# Tuning a minibinder against a Bacteroidales acetylxylan esterase

The target is an acetylxylan esterase from Bacteroidales.

Target sequence: MNRLTKIIMGIACCTMLVGQVAAQAQDRKLPEALNPYFTPVSQQDSSPDEDGFIRRWLLLEPIPMPIKSNVVFTDSYLKEKFNTSYFPSPAAVLPKAGTTVRVGRNKLKWHALDSKLFNVKLFRFATSFNKPKYGVMFWAVTVIDSPEEMHDVRLAVGSNSASMWWLNGEEAVMLQGDRRMVKDDVVSKKFVLNKGRNILHGAVINGPGMSDFCIRLIDGQGNPIRNISINVK

Starting minibinder: FLAEMMRAMDASAAADEEDEEAAAEAGDQSEESRARRYRRRLARLRALNRRFGRRGTREDRELLRRVIRKEGQPD

Here is the predicted structure of the unmutated complex.
Amino acid sequence: MNRLTKIIMGIACCTMLVGQVAAQAQDRKLPEALNPYFTPVSQQDSSPDEDGFIRRWLLLEPIPMPIKSNVVFTDSYLKEKFNTSYFPSPAAVLPKAGTTVRVGRNKLKWHALDSKLFNVKLFRFATSFNKPKYGVMFWAVTVIDSPEEMHDVRLAVGSNSASMWWLNGEEAVMLQGDRRMVKDDVVSKKFVLNKGRNILHGAVINGPGMSDFCIRLIDGQGNPIRNISINVK
Amino acid sequence: FLAEMMRAMDASAAADEEDEEAAAEAGDQSEESRARRYRRRLARLRALNRRFGRRGTREDRELLRRVIRKEGQPD
Repeated sequence: MNRLTKIIMGIACCTMLVGQVAAQAQDRKLPEALNPYFTPVSQQDSSPDEDGFIRRWLLLEPIPMPIKSNVVFTDSYLKEKFNTSYFPSPAAVLPKAGTTVRVGRNKLKWHALDSKLFNVKLFRFATSFNKPKYGVMFWAVTVIDSPEEMHDVRLAVGSNSASMWWLNGEEAVMLQGDRRMVKDDVVSKKFVLNKGRNILHGAVINGPGMSDFCIRLIDGQGNPIRNISINVK
Repeated sequence: FLAEMMRAMDASAAADEEDEEAAAEAGDQSEESRARRYRRRLARLRALNRRFGRRGTREDRELLRRVIRKEGQPD
């Protein structure tokens, strides 16, 4: 895999390559264990995958949510946890990659990542950064840029385990209880997707086991919406 | 004990993930393939229950039961 080896050797003789140093710094930020599941976000906007799933996300390192046997994922527990404010609403203030959120003694970083899979492997995200993976809550944020105003849009969501999702700051859907991730498991109410910028964010709470989610937008006929751009800026 | 049980549950979930990834890489999405993977998942869950189901605190066993119920759901 080798690119402009002779140009690099020529330049390396006289100075350090600024681009090469920046690339190494970014590579050193990302653990190798992450590579099967995620890549760094490129400068270019992405699109939903061929099935409409959104793969570009800002992911917050997991917030501890201690597991207790008598604290199940009841509706009231989930609403309490998902409505806890750890940072300004992403619809009002988009998080920036590399910045942190303080939760108690924890200093948790936002990562901008592209998932290699339709389901975003939160368990692998957590373990790759040597973070707790069970008894935690993950937050995910993305930006949808639509070429036109779209009506009758719904979120179609699967998650392991419970999750809640917001579009432009409005609660769209909650996936309740202990559950395995299933594509399009729960479909939100109808929304109008704005021409231009839309903020999609959600939280996934996990006990033990794997944690992941998949989400796509569908139109009024249930077809995946793919003519949108996805970014984290 | 709890740490041992959690590690075993993680290993079981990872094995299920590996089965799913292998099937996807091979392009094998048949109903028979899904049924085989589900049976393997159930076998791993039964093994967890045999190993841990009567050990630990009441809370440990309830946590295990919750995980088995969740992961034992068909897709």

All structures and binding effects described here are computed predictions, not measurements.

## Helix 1 and the polar contacts of helices 2 and 3

The mutant A13I+A43E has lower predicted affinity than the starting design, which remains the parent sequence. In binder helix 1, A13 touches only target M210, whereas isoleucine also reaches F123 and G209. Position 43, in helix 2, has no lasting target contact either way. Binder E17 loses its salt bridge to target K121, but the decline cannot be assigned to either mutation.

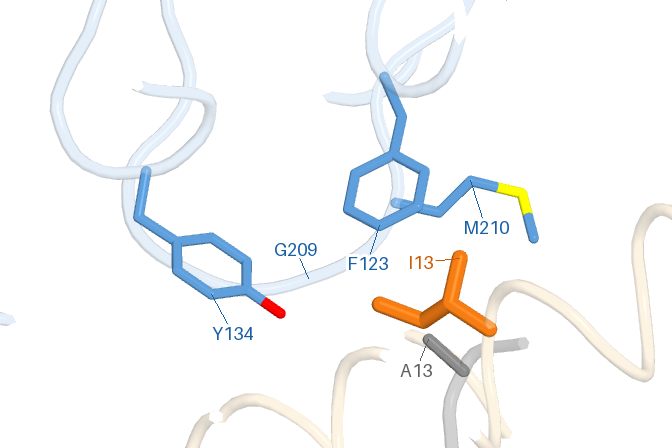
A13I near target F123, Y134, G209 and M210, with the old side chain in gray, the new one in orange and target residues in blue. The close-ups each come from a single predicted structure, whose polar contacts are dashed; only those that persist from model to model count as bonds in the text.

With K70H, in helix 3, the modelled interface deteriorates sharply. The lysine lies against target N160, D178 and R179 and hydrogen-bonds to N160 and the P208 backbone. Histidine, shorter and mostly uncharged, probably cannot span this polar site, and the mutant has no reliably modelled binding position.

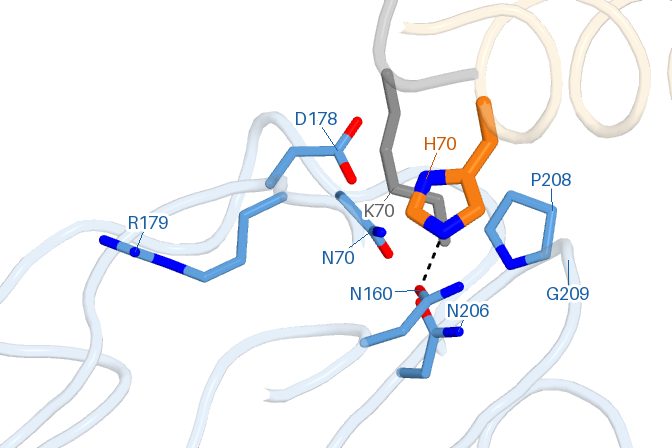
K70H among target N160, D178, R179 and P208.

Predicted affinity is far lower for R41A+E71D. In the parent sequence, R41 of helix 2 rests against target R180 despite their like charges, while E71 of helix 3 forms a salt bridge with it. The mutant cannot be placed confidently on the target, so any benefit from removing the repulsion cannot be separated from the effect of shortening the acid.

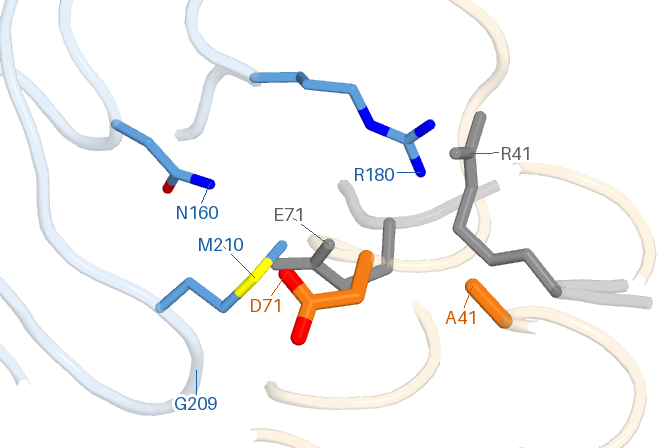
R41A and E71D near target N160, R180 and M210.

A13I+A24E gives higher predicted affinity and becomes the parent sequence. Binder I13 extends alanine's lone contact with target M210 to F123, Y134 and G209. Farther along helix 1, where A24 had no stable contact, E24 lies against target F118 and pairs with K183. Binder E21 also gains a salt bridge to target K121. The contrast with A13I+A43E suggests that E24 matters, although neither mutation is tested alone.

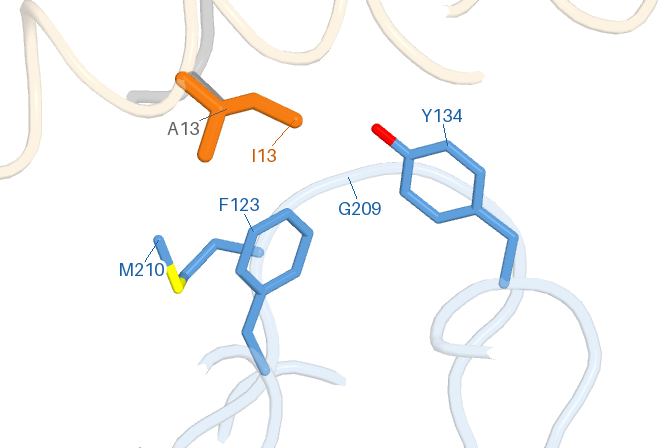
A13I beside target F123, Y134, G209 and M210.

## Charged and polar side chains along helices 1 and 3

The modelled interface deteriorates greatly with D16T. This helix 1 aspartate forms a salt bridge with target R180, whereas neutral threonine makes no lasting contact. Binder M9 also loses target Y134, and binder K70 its hydrogen bond to the target M210 backbone, suggesting that the charge pair helps seat the whole binder.

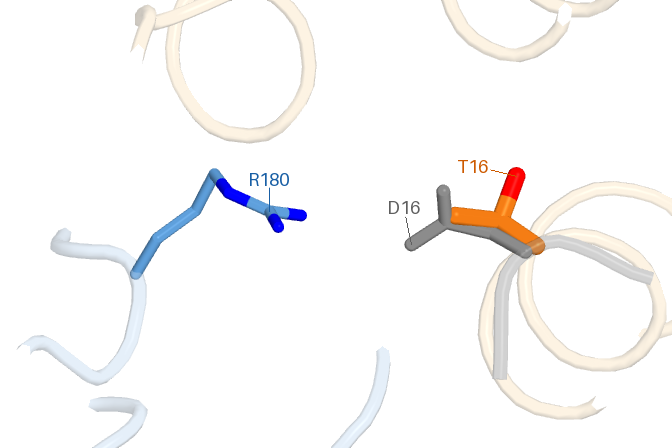
D16T near target R180.

E62L+Q73H lowers predicted affinity. In helix 3, E62 hydrogen-bonds to target S69, which leucine only grazes. In the binder loop that follows, Q73 hydrogen-bonds to the target D178 backbone, while histidine merely brushes R180. Either mutation could be responsible.

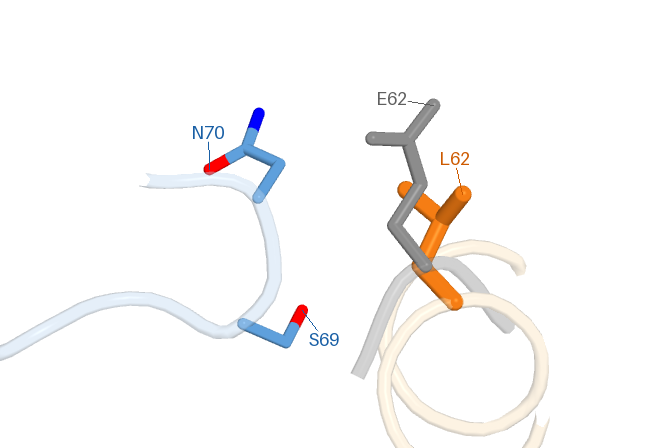
E62L beside target S69 and N70.

With E62D, the modelled interface improves, and this mutant becomes the parent sequence. The shorter acid keeps its charge but gives up both the hydrogen bond and the packing with target S69. That contact is evidently dispensable, though the contacts do not explain the gain.

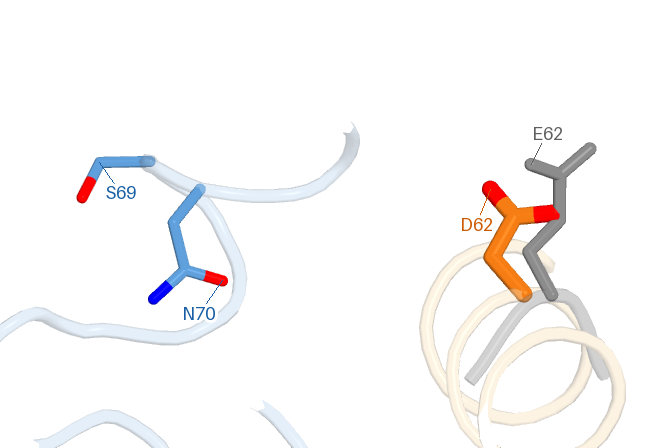
E62D beside target S69 and N70.

## The hydrophobic contacts and their neighbours

Predicted affinity is lower for I13L+E24A. Binder L13 touches target Y134, G209 and M210, just as I13 does. A24, however, loses the glutamate's contacts with target F118 and K183, and the bridge from binder E21 to target K121 disappears. This again points toward E24, without excluding a cost from leucine's different shape.

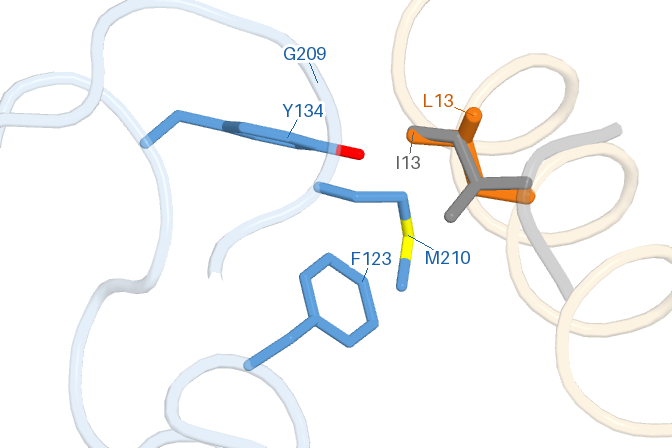
I13L against target F123, Y134, G209 and M210.

I13F+R66K makes the modelled interface deteriorate markedly. Binder F13 exchanges target Y134 for F123 while keeping G209 and M210. In helix 3, R66 pairs with target D178, hydrogen-bonds to the V71 backbone and lies against F73 and P208; lysine retains only P208, despite having the same charge. The bridge from binder D16 to target R180 also breaks. Both the bulkier ring and the loss of arginine's broad bonding group may contribute.

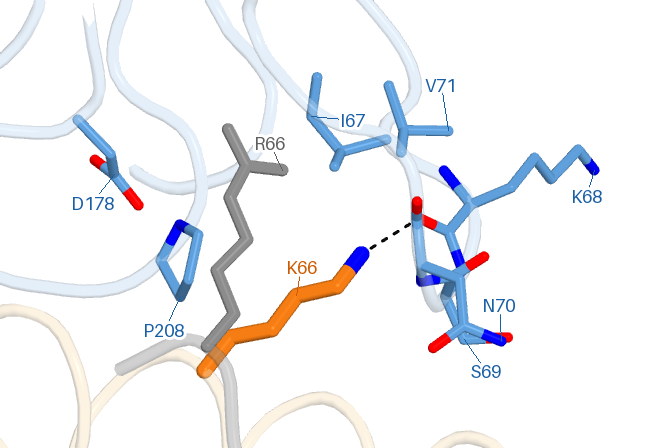
R66K near target V71, D178 and P208.

For L63N+R69K, predicted affinity is much lower. L63, in helix 3, makes hydrophobic contact with target I67 and P208, which asparagine trades for a hydrogen bond to the K68 backbone. Binder position 69 has no persistent contact with either side chain. The lost packing is the likelier cause, and it comes with helix 1 losing contacts to target Y134, G209 and R180.

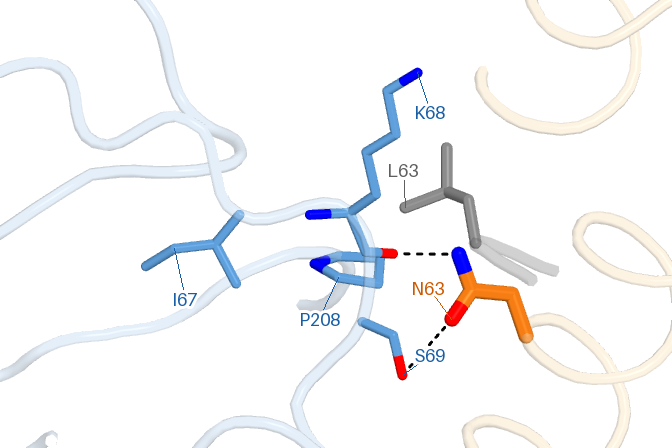
L63N near target I67, K68 and P208.

L63M alone also leaves predicted affinity far lower. Methionine keeps target P208 but loses I67, and binder E21 and E24 lose their bridges to target K121 and K183. Hydrophobicity is apparently not enough: leucine's branched shape may help hold the binder in register.

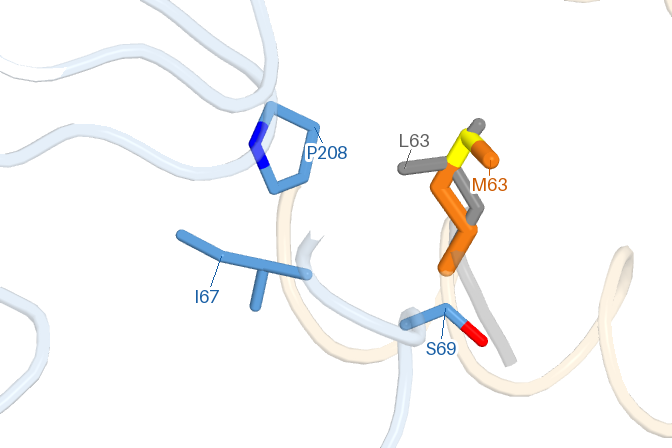
L63M near target I67, S69 and P208.

R66W leaves predicted affinity essentially unchanged, and the parent sequence keeps arginine. Tryptophan replaces the salt bridge to target D178 with a hydrogen bond and spreads across I67, K68, S69, N70, G207 and P208, leaving V71 and F73. Wider packing may offset the lost charge pair. Unlike the lysine tried earlier, both side chains reach target D178.

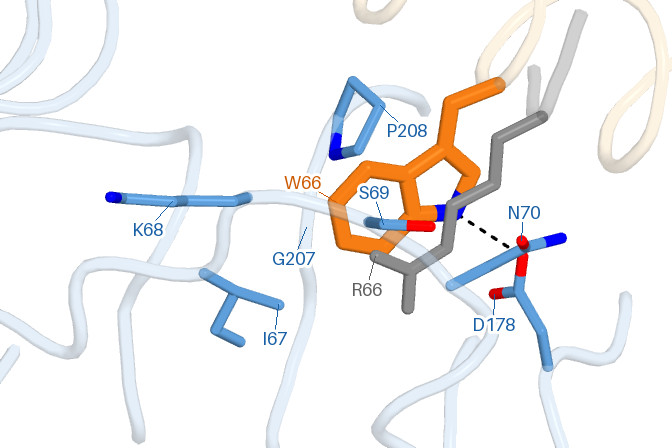
R66W among target I67, K68, S69, N70, D178, G207 and P208.

## The binder loop and the early turns of helices 1 and 3

The modelled interface deteriorates severely with E59W+Q73A. E59, early in helix 3, makes only glancing contact with target K68, while Q73 hydrogen-bonds to the target D178 backbone. The mutant has no dependable bound arrangement, so the bulky tryptophan and the removal of the glutamine both remain suspects.

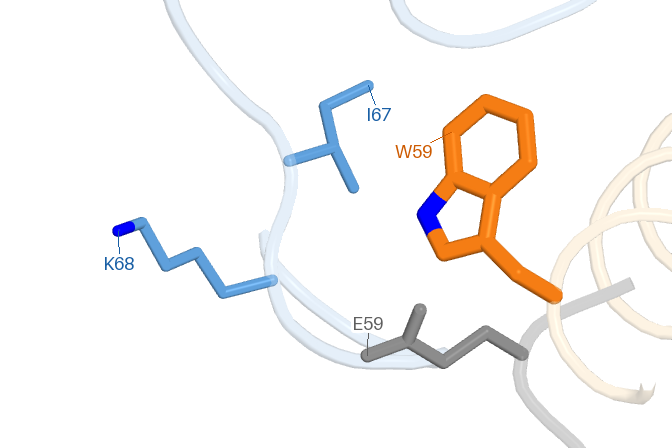
E59W near target I67 and K68.

M9A results in much lower predicted affinity. This helix 1 methionine rests on target Y134, which alanine is probably too short to reach. Binder R66 also shifts its contacts, losing target F73, so the effect seems to extend beyond one aromatic ring.

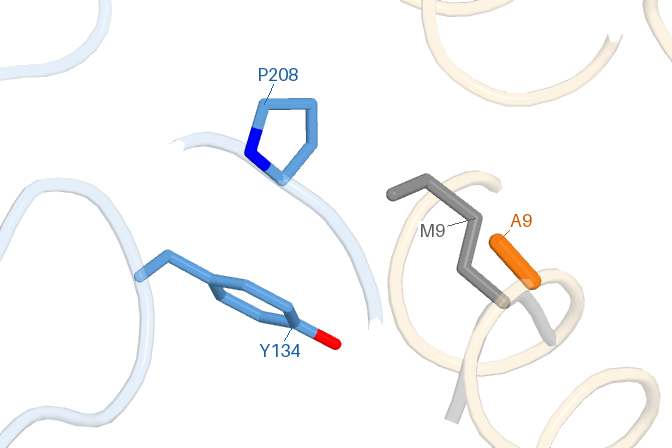
M9A with target Y134 and P208.

Predicted affinity is lower with Q73R. Like glutamine, arginine in this binder loop hydrogen-bonds to the target D178 backbone, so the contacts do not account for the decline. Added positive charge near target R179 and R180 is one possible cost.

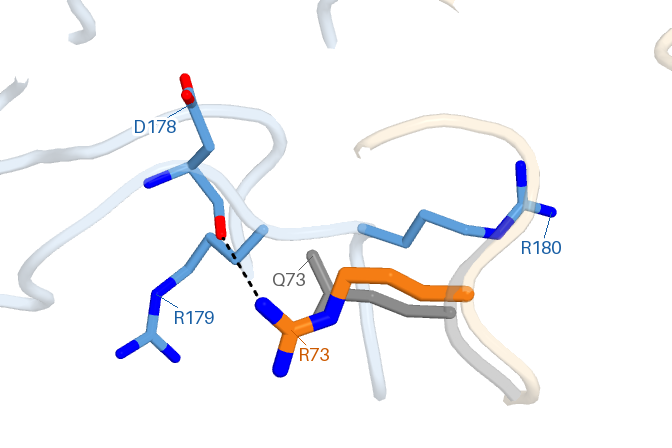
Q73R near target D178, R179 and R180.

With D10E, the modelled interface deteriorates substantially. The longer acid in helix 1 preserves aspartate's salt bridge to target K133 and hydrogen bond to Y134, and adds packing on K133. Yet binder M9 loses target Y134, and binder R66 loses target F73. The extra methylene may keep the local bonds at the price of displacing the binder.

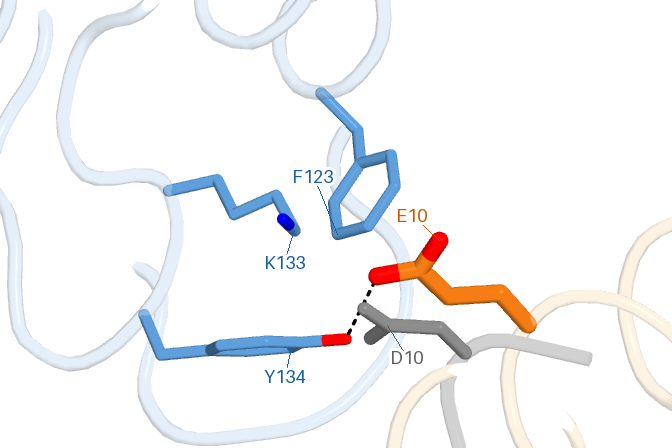
D10E beside target F123, K133 and Y134.

D10W likewise gives far lower predicted affinity, with no trustworthy model of the complex. Tryptophan cannot reproduce the salt bridge to target K133 and adds considerable bulk. Together with D10E, this suggests that the site needs a short acid.

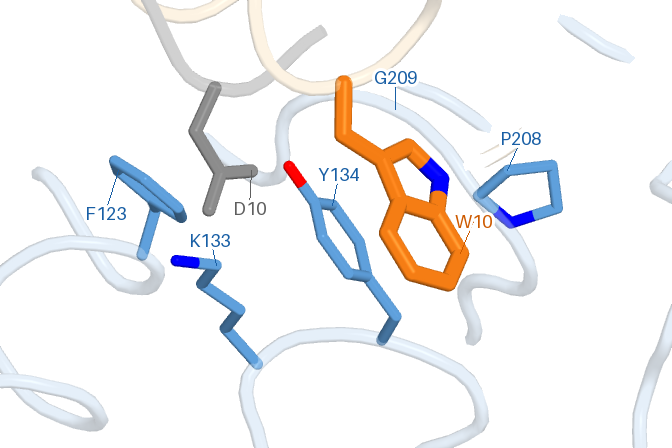
D10W near target F123, K133, Y134 and P208.

## What the target wants from a binder

The best design carries A13I+A24E+E62D, and its predicted affinity is far higher than that of the starting design.

Final sequence: FLAEMMRAMDASIAADEEDEEAAEEAGDQSEESRARRYRRRLARLRALNRRFGRRGTREDRDLLRRVIRKEGQPD

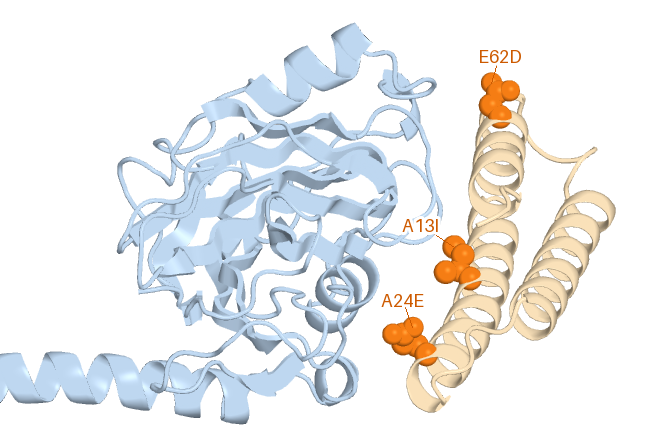
The final complex, with the target in pale blue, the binder in pale orange and side chains that differ from the start as orange spheres.

On binder helix 1, the predictions favor hydrophobic side chains surrounded by acids. M9 and I13, along with the unvaried M6, cover target Y134, and I13 also reaches G209 and M210. D10 pairs with target K133, D16 with R180, and E24 with K183. Binder E17 and E21 both pair with target K121, though neither is mutated.

On binder helix 3, they favor branched L63 against target I67 and P208, and a long lysine at 70 reaching target N160 and the backbone of P208 and M210. Position 66 suits a large side chain that can bond to target D178, either arginine or tryptophan. Aspartate is preferred to glutamate at 62, and glutamine to arginine at 73. Binder E71 and D75 add further salt bridges to target R180.

The predictions argue against enlarging binder D10, trimming M9, neutralizing D16, or replacing L63 or K70, even with seemingly similar residues. They also give no reason to pursue extra contacts for their own sake: R66W touches more of the target without a gain, while E62D touches less and improves the modelled interface.